An arginine on a loop, with two lysines just before it in the chain, marks this site on a CO dehydrogenase flavoprotein C-terminal domain-containing protein from a Pelagibacterales bacterium. A nearby helix adds two more lysines. Such side chains offer a binder both positively charged tips and long, greasy stems.

Target sequence: MFETSLKSGEIIEAIEFEIPQKSNYQKLPNPASRYAVVGVYVAKYKRGVNVAVTGAKSCVYNAKDLAGALSKNFSSSAINNVKITSSGMNSDIHASANYRANMVKTFAQKAVDAC

The binder is a 126-residue nanobody, which starts as: QVQLVESGGGPVEAGGSLRLSCAASGRTEDIILMAWFRQAPGKEREFLSVLNWFFGEPSIADSVKGRFTMSRDPAKITVYLQMNGLKPEDTAVYYCAALYSIDPDDYESESTYDDWGQGTQVTVSS

The two are predicted to dock like this:
């Protein structure tokens, strides 16, 4: 079951975005669907790093702990000691919450390396 | 928490230059962003510049781009605002701010920042 951050009666008025210095998206595909089991998008800016995760929770979210580590050191090794909890993550026939938590970390590292 | 102390303000003639400093102390390991703002009499605080403490590359507001630059000295845990070509409208109290959050909604908004210095006055005479 997927959902958005929009509440009943809300609409999107505009979409604005800053162009990153570097960015990359890595995903663990689900062979049975078009949607990723876990997808991780990393974008580096002068001011810091944003990390967006899809497929792991009911909607896309910002992985603040990953972003913080990468905003101090933009390298896959900066992620090594970041804990990714399974709390609030999807668990279904495709992947457990714990597996998804592990894959968020792995695919964040892959995305950083591919930048 | 971090304690921020601005210095280097004062009177200056139009066309002149000043270099402001902001020294940080306390739990400085928590800092992600350092920023400069200013507030002219009767006006809201205006964003001027920001840098990521670890990356060191500043972003400068369009209103002062080309005249102001920002830099840091990690050894002194200090950021600088170099102001050139000063104009009377640059007269303001200049504030340094620190942000510990890694995912701020709007780094140009004063409400985003966690700690502030007390400010240093810059007065540009015509």
């Amino acid at each position: 079951m997927f959902e958005t951050s929009l509440k009943s009666g809300e609409i999107i008025e505009a979409i604005e975005f800053e162009i990153p210095q570097k960015s990359n998206y890595q995903k663990l595909p689900n062979p049975a669907s078009r949607y990723a089991v876990v997808g991780v998008y990393v974008a580096k800016y002068k001011r810091g790093v944003n990390v967006a995760v899809t497929g792991a929770k009911s909607c896309v979210y910002n992985a603040k702990d990953l972003a913080g580590a990468l905003s101090k050191n933009f390298s896959s090794s900066a992620i090594n000691n970041v804990k990714i909890t399974s709390s609030g993550m999807n668990s279904d026939i495709h992947a457990s919450a714990n597996y998804r938590a592990n894959m968020v970390k792995t695919f964040a590292q892959k995305a950083v390396d591919a930048c | 928490q971090v304690q921020l102390v601005e210095s280097g303000g004062g009177p200056v003639e139009a066309g002149g230059s000043l270099r402001l400093s902001c020294a940080a102390s306390g739990r400085t390991e928590d800092i992600i962003l350092m920023a400069w703002f200013r507030q002219a009499p009767g006006k809201e605080r205006e964003f001027l510049s920001v840098l990521n403490w670890f990356f060191g590359e500043p972003s400068i507001a369009d209103s002062v781009k080309g005249r102001f630059t920002m830099s840091r000295d990690p050894a002194k845990i200090t950021v600088y605002l170099q102001m050139n070509g000063l104009k009377p409208e640059d007269t303001a109290v200049y504030y340094c701010a620190a942000l510990y959050s890694i995912d701020p909604d709007d780094y140009e908004s004063e409400s985003t920042y966690d700690d502030w210095g007390q400010g240093t006055q810059v007065t540009v005479s015509s």

All structures and effects on binding here come from computation, not from experiment. Numbering runs sequentially along each chain, without an antibody scheme. Every mutation is in the binder, and each mutant is built on and compared with the incumbent, the best design so far.

The first mutant carries Ile102→Leu in CDR3, where isoleucine lies against Lys64 and Gly68 of the target helix. Predicted binding is much weaker, and the starting design stays. No reliable pose emerges. The two residues are isomers, so shape probably matters here beyond hydrophobicity.

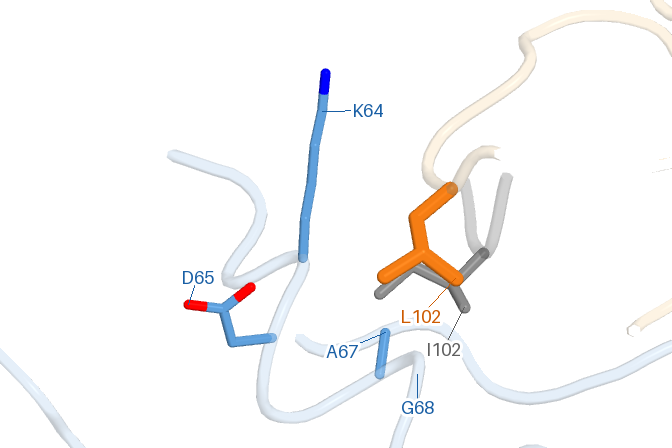
Ile102→Leu is overlaid on the incumbent's pose, with the old side chain gray, the new one orange, and target residues, including Lys64 and Gly68, blue. These views use one predicted model apiece and draw its polar contacts as dashes; some don't hold up in repeat predictions, and the text doesn't count them.

Leu33→Val in CDR1 and Phe54→Tyr in CDR2 alter residues resting on target Arg47 and Lys72, respectively. Predicted affinity decreases sharply, and both are dropped. The binder cannot be placed with confidence. Valine may be too short to reach the arginine, but the pair does not separate the causes.

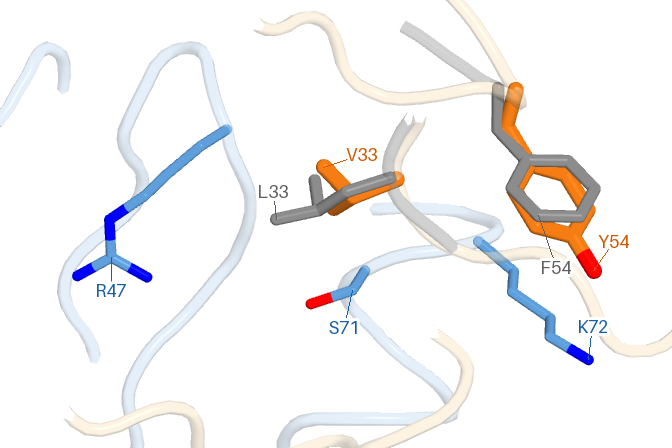
Leu33→Val and Phe54→Tyr are overlaid on the incumbent's pose near target Arg47, Ser71 and Lys72.

Pro58→Asp comes with Asp103→Val. The proline grazes target Lys46, and the old aspartate leans on target Lys64. This mutant is predicted to bind better and becomes the incumbent. Asp58 still only grazes Lys46, while Val103 brushes target Arg47 and Ser71. These light contacts do not explain the gain.

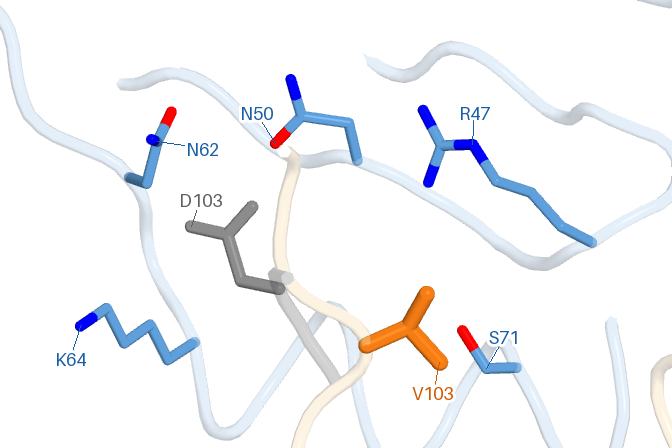
Asp103→Val is shown with target Arg47, Lys64 and Ser71.

Ile102→Tyr puts an aromatic ring where isoleucine now meets target Lys64. Predicted affinity increases, and the mutation is kept. Tyr102 holds the same contact, perhaps offering the lysine's stem a broader surface. Elsewhere, binder Glu57 gains a salt bridge to target Lys44 and binder Val103 settles against target Arg47, so the benefit may be partly indirect.

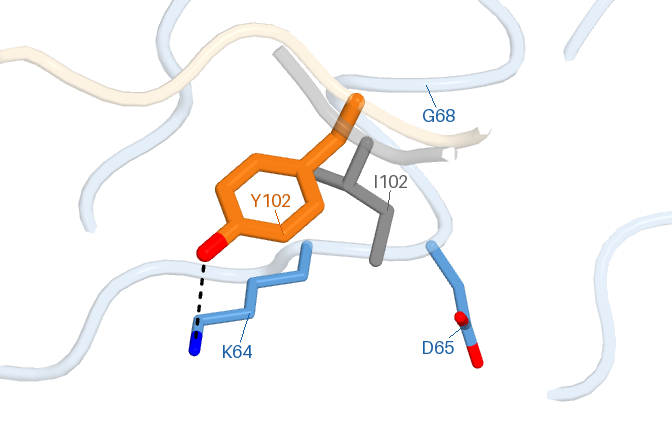
Ile102→Tyr appears beside target Lys64, Asp65 and Gly68.

Asp30→Glu lengthens a CDR1 side chain that has no steady target contact. Predicted binding is essentially unchanged, so Asp30 stays. The glutamate just reaches target Lys72, apparently too lightly to matter.

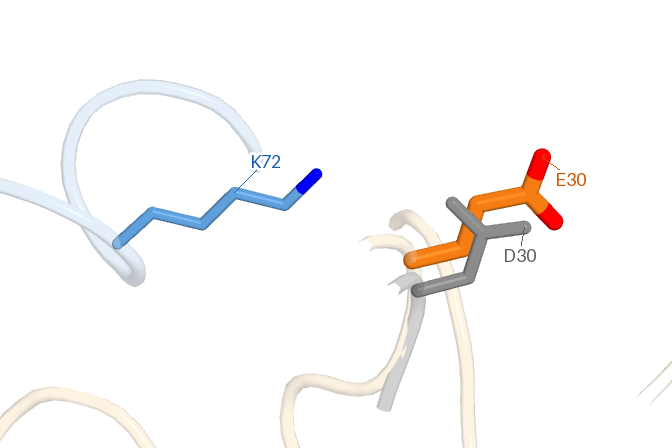
Asp30→Glu is drawn with target Lys72.

Next come Asn52→Tyr and Tyr107→Thr. Both old residues lie against target Arg47, and the asparagine also hydrogen-bonds to the target backbone at Arg47 and Ser71. The mutant is predicted to bind far worse and is set aside. Its pose is uncertain. A bulky tyrosine probably cannot reproduce the asparagine's bonds, and threonine would cover less of the arginine.

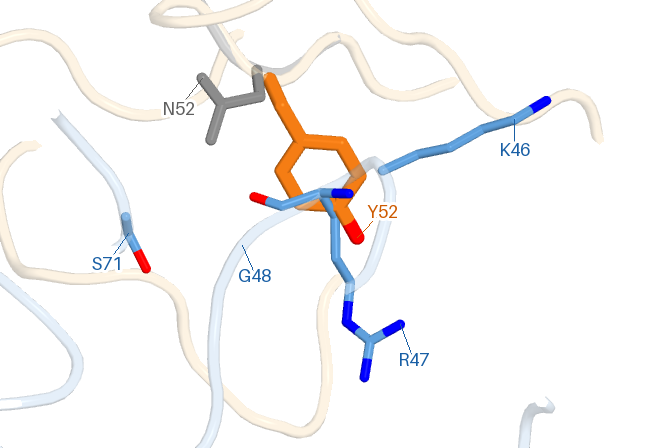
Asn52→Tyr is overlaid on the incumbent's pose by target Arg47, Gly48 and Ser71.

Phe55→Trp is paired with Asp105→Pro. The phenylalanine nestles among target Lys44, Gly48, Val49, Ser71 and Phe74, while the aspartate hydrogen-bonds to target Asn50. Predicted affinity falls steeply, and the incumbent stands. No dependable complex results. Tryptophan may overfill the niche, or proline may cost a hydrogen bond and distort CDR3.

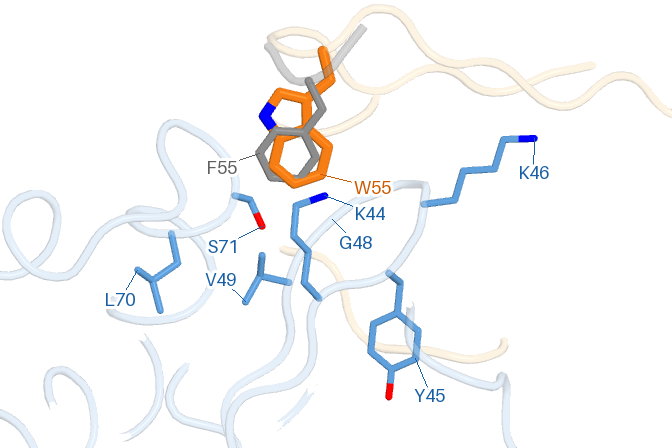
Phe55→Trp is shown among target Lys44, Gly48, Val49 and Ser71.

Leu33→Ile and Asp58→Leu change a contact with target Arg47 and a glancing one with target Lys46. Much weaker binding is predicted, and neither is kept. With no trustworthy pose the cause is unclear, though isoleucine's branch near the backbone may fit poorly.

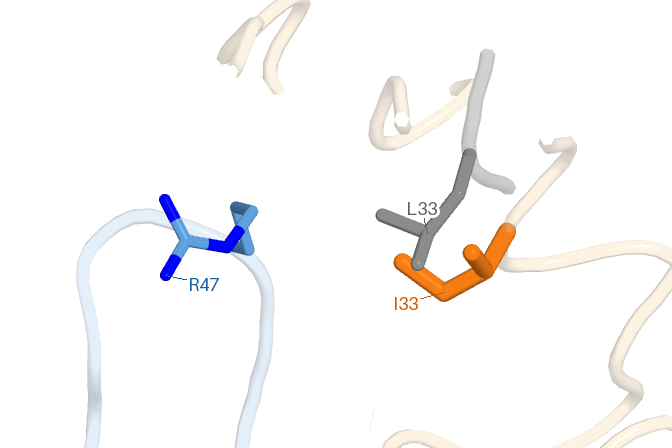
Leu33→Ile appears next to target Arg47.

Ser59→Lys and Tyr102→Val replace a serine that skims target Lys46 and the tyrosine on target Lys64. The pair is predicted to bind much worse and is discarded. Lys59 forms a salt bridge with target Glu18 and Val102 still meets Lys64, but binder Glu57 loses its bridge to target Lys44. That bridge arrived with Tyr102, which hints that removing the ring contributes.

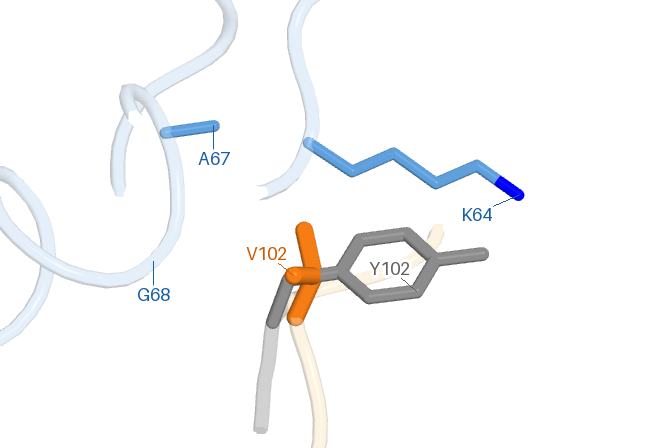
Tyr102→Val is drawn with target Lys64, Ala67 and Gly68.

Leu33→Phe accompanies Glu57→Ile. The leucine touches target Arg47, while the glutamate hydrogen-bonds to target Gln21, pairs with Lys44 and lies along Lys46. A large decrease in predicted affinity leaves the incumbent in place. The binder finds no convincing position. Isoleucine cannot supply the glutamate's polar bonds, and phenylalanine may crowd the arginine.

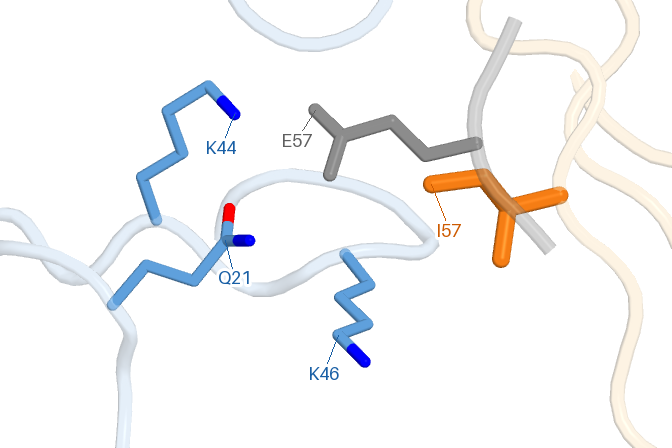
Glu57→Ile is shown with target Gln21, Lys44 and Lys46.

Met34→Phe and Asp58→Ala alter one residue without steady target contact and another that brushes target Lys46. Predicted binding is stronger, making this the incumbent. Phe34 and Ala58 add no contacts of their own, but binder Asp30 gains a salt bridge to target Lys72. Phe34 might reposition CDR1 from within, although neither mutation can be credited from this pair alone.

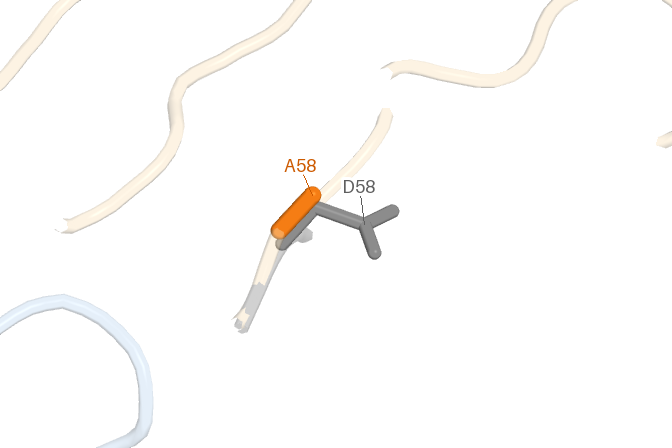
Asp58→Ala is shown with no target residue near enough to draw.

Phe54→Tyr adds a hydroxyl to the ring on target Lys72, and Ala58→Asp restores an acid at the fringe of target Lys46. Predicted affinity holds about level, and the incumbent is retained. Both contacts persist. Lys72 trades its salt bridge with binder Asp30 for a backbone hydrogen bond with binder Glu29. Both mutations seem tolerated, which points toward Leu33→Val in the earlier loss and Met34→Phe in the preceding gain.

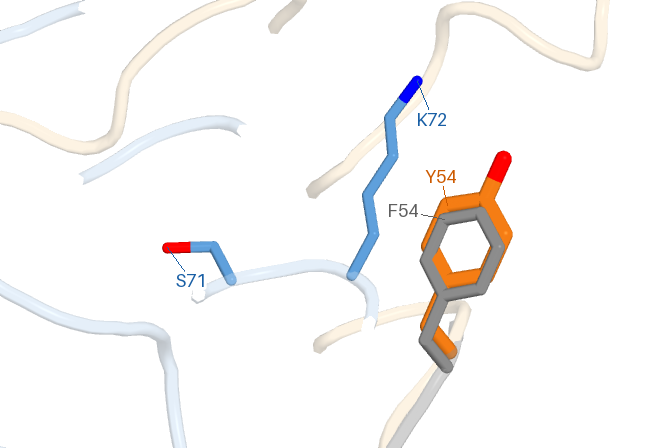
Phe54→Tyr appears beside target Ser71 and Lys72.

Asn52→Pro and Phe55→Leu replace the amide bonded to the target backbone and the ring beside target Gly48 and Val49. Predicted binding weakens greatly, so both are rejected. No pose is credible. Proline lacks the side-chain amide and leucine fills less space, and either could be responsible.

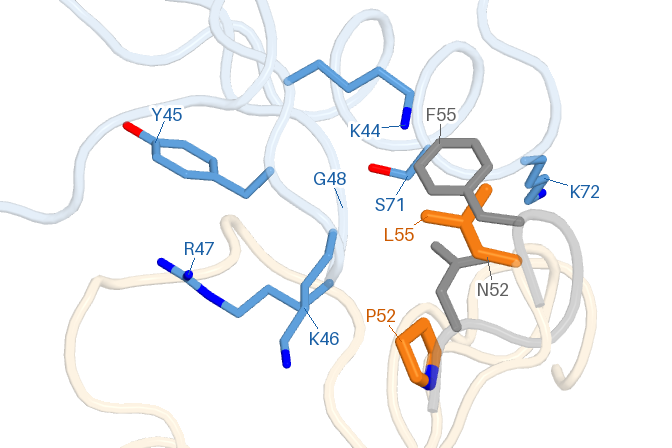
Asn52→Pro and Phe55→Leu are drawn with target Lys44, Arg47, Gly48 and Ser71.

Phe54→Trp enlarges the ring on target Lys72, while Phe55→Asp puts a charge by target Val49 and Phe74. This mutant is predicted to bind far worse and goes no further. Its placement is unresolved. Burying a carboxylate where a ring sat is probably costly, though the tryptophan may contribute.

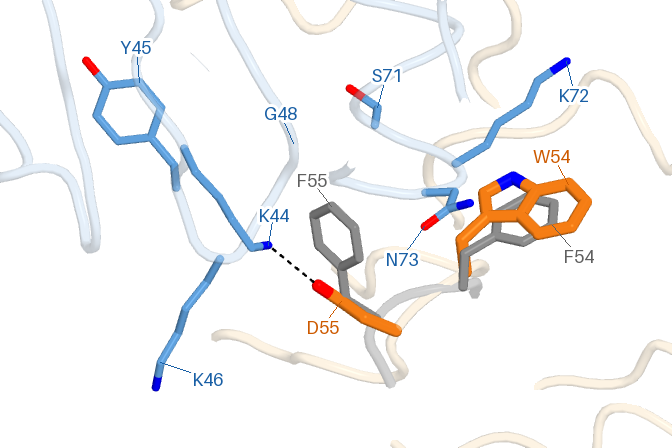
Phe54→Trp and Phe55→Asp are shown near target Lys44, Gly48, Ser71 and Lys72.

Leu33→Trp and Ala58→Gln enlarge the residues resting on target Arg47 and skimming target Lys46. Predicted affinity drops heavily, and the incumbent holds. There is no reliable pose to inspect. Position 58 has accommodated several residues, so tryptophan's bulk is the likelier cause.

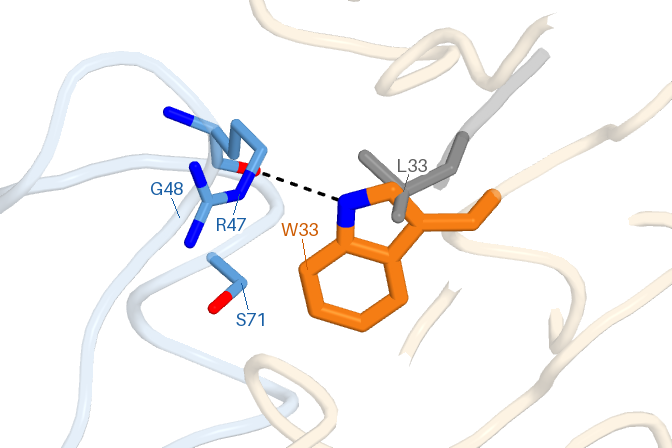
Leu33→Trp appears with target Arg47, Gly48 and Ser71.

Leu33→Phe and Tyr107→Met change two side chains that press on target Arg47. Predicted binding is far weaker, and neither is adopted. Both new residues merely brush the arginine, with Phe33 also grazing target Gly48 and Ser71. Binder Glu29, Ile32 and Pro104 gain contacts, but Asp30 and Glu57 lose their salt bridges, and Glu57 its bond to target Gln21. A looser hold on Arg47 seems to shift the whole interface.

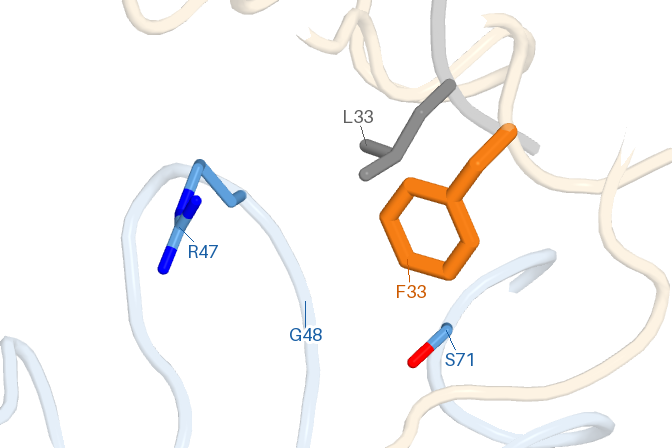
Leu33→Phe is drawn beside target Arg47, Gly48 and Ser71.

The best design overall carries Met34→Phe, Pro58→Ala, Ile102→Tyr and Asp103→Val. It is predicted to bind far better than the start, with moderate confidence in the modelled interface.

Final sequence: QVQLVESGGGPVEAGGSLRLSCAASGRTEDIILFAWFRQAPGKEREFLSVLNWFFGEASIADSVKGRFTMSRDPAKITVYLQMNGLKPEDTAVYYCAALYSYVPDDYESESTYDDWGQGTQVTVSS

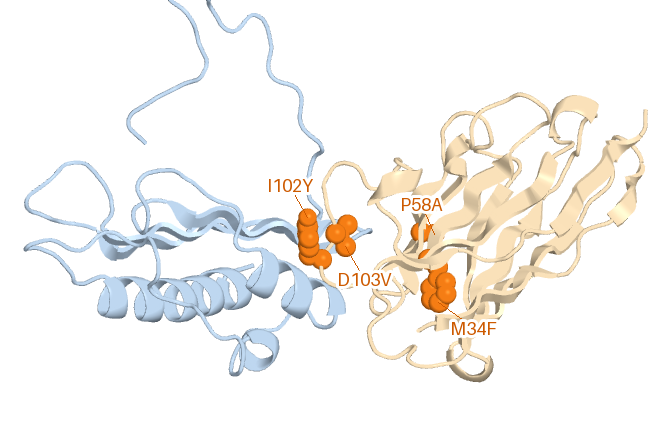
The final complex shows the target in pale blue and the binder in pale orange, with side chains changed from the start as orange spheres.

Against this target, the predictions favor a binder that lays nonpolar side chains along the arginine and lysines and meets selected lysine tips with acids. In CDR2, that means a compact amide, Asn52, bonded to the target backbone, Phe55 in the niche by target Val49 and Phe74, and acidic Glu57 engaging target Gln21 and Lys44. Binder Leu33, Val103 and Tyr107 surround target Arg47, and binder Tyr102 covers target Lys64. Target Lys72 accepts phenylalanine or tyrosine at binder position 54 and can pair with binder Asp30. Phe34 may help indirectly, while position 58 seems permissive.

The predictions disfavor leucine at binder position 102, and every mutant that replaces Leu33, Asn52, Phe55, Glu57 or Tyr107 fares far worse. Those replacements all come in pairs, so individual blame remains an inference, best supported for Leu33 and Phe55. New contacts at the edge do not appear to make up for disturbing this core.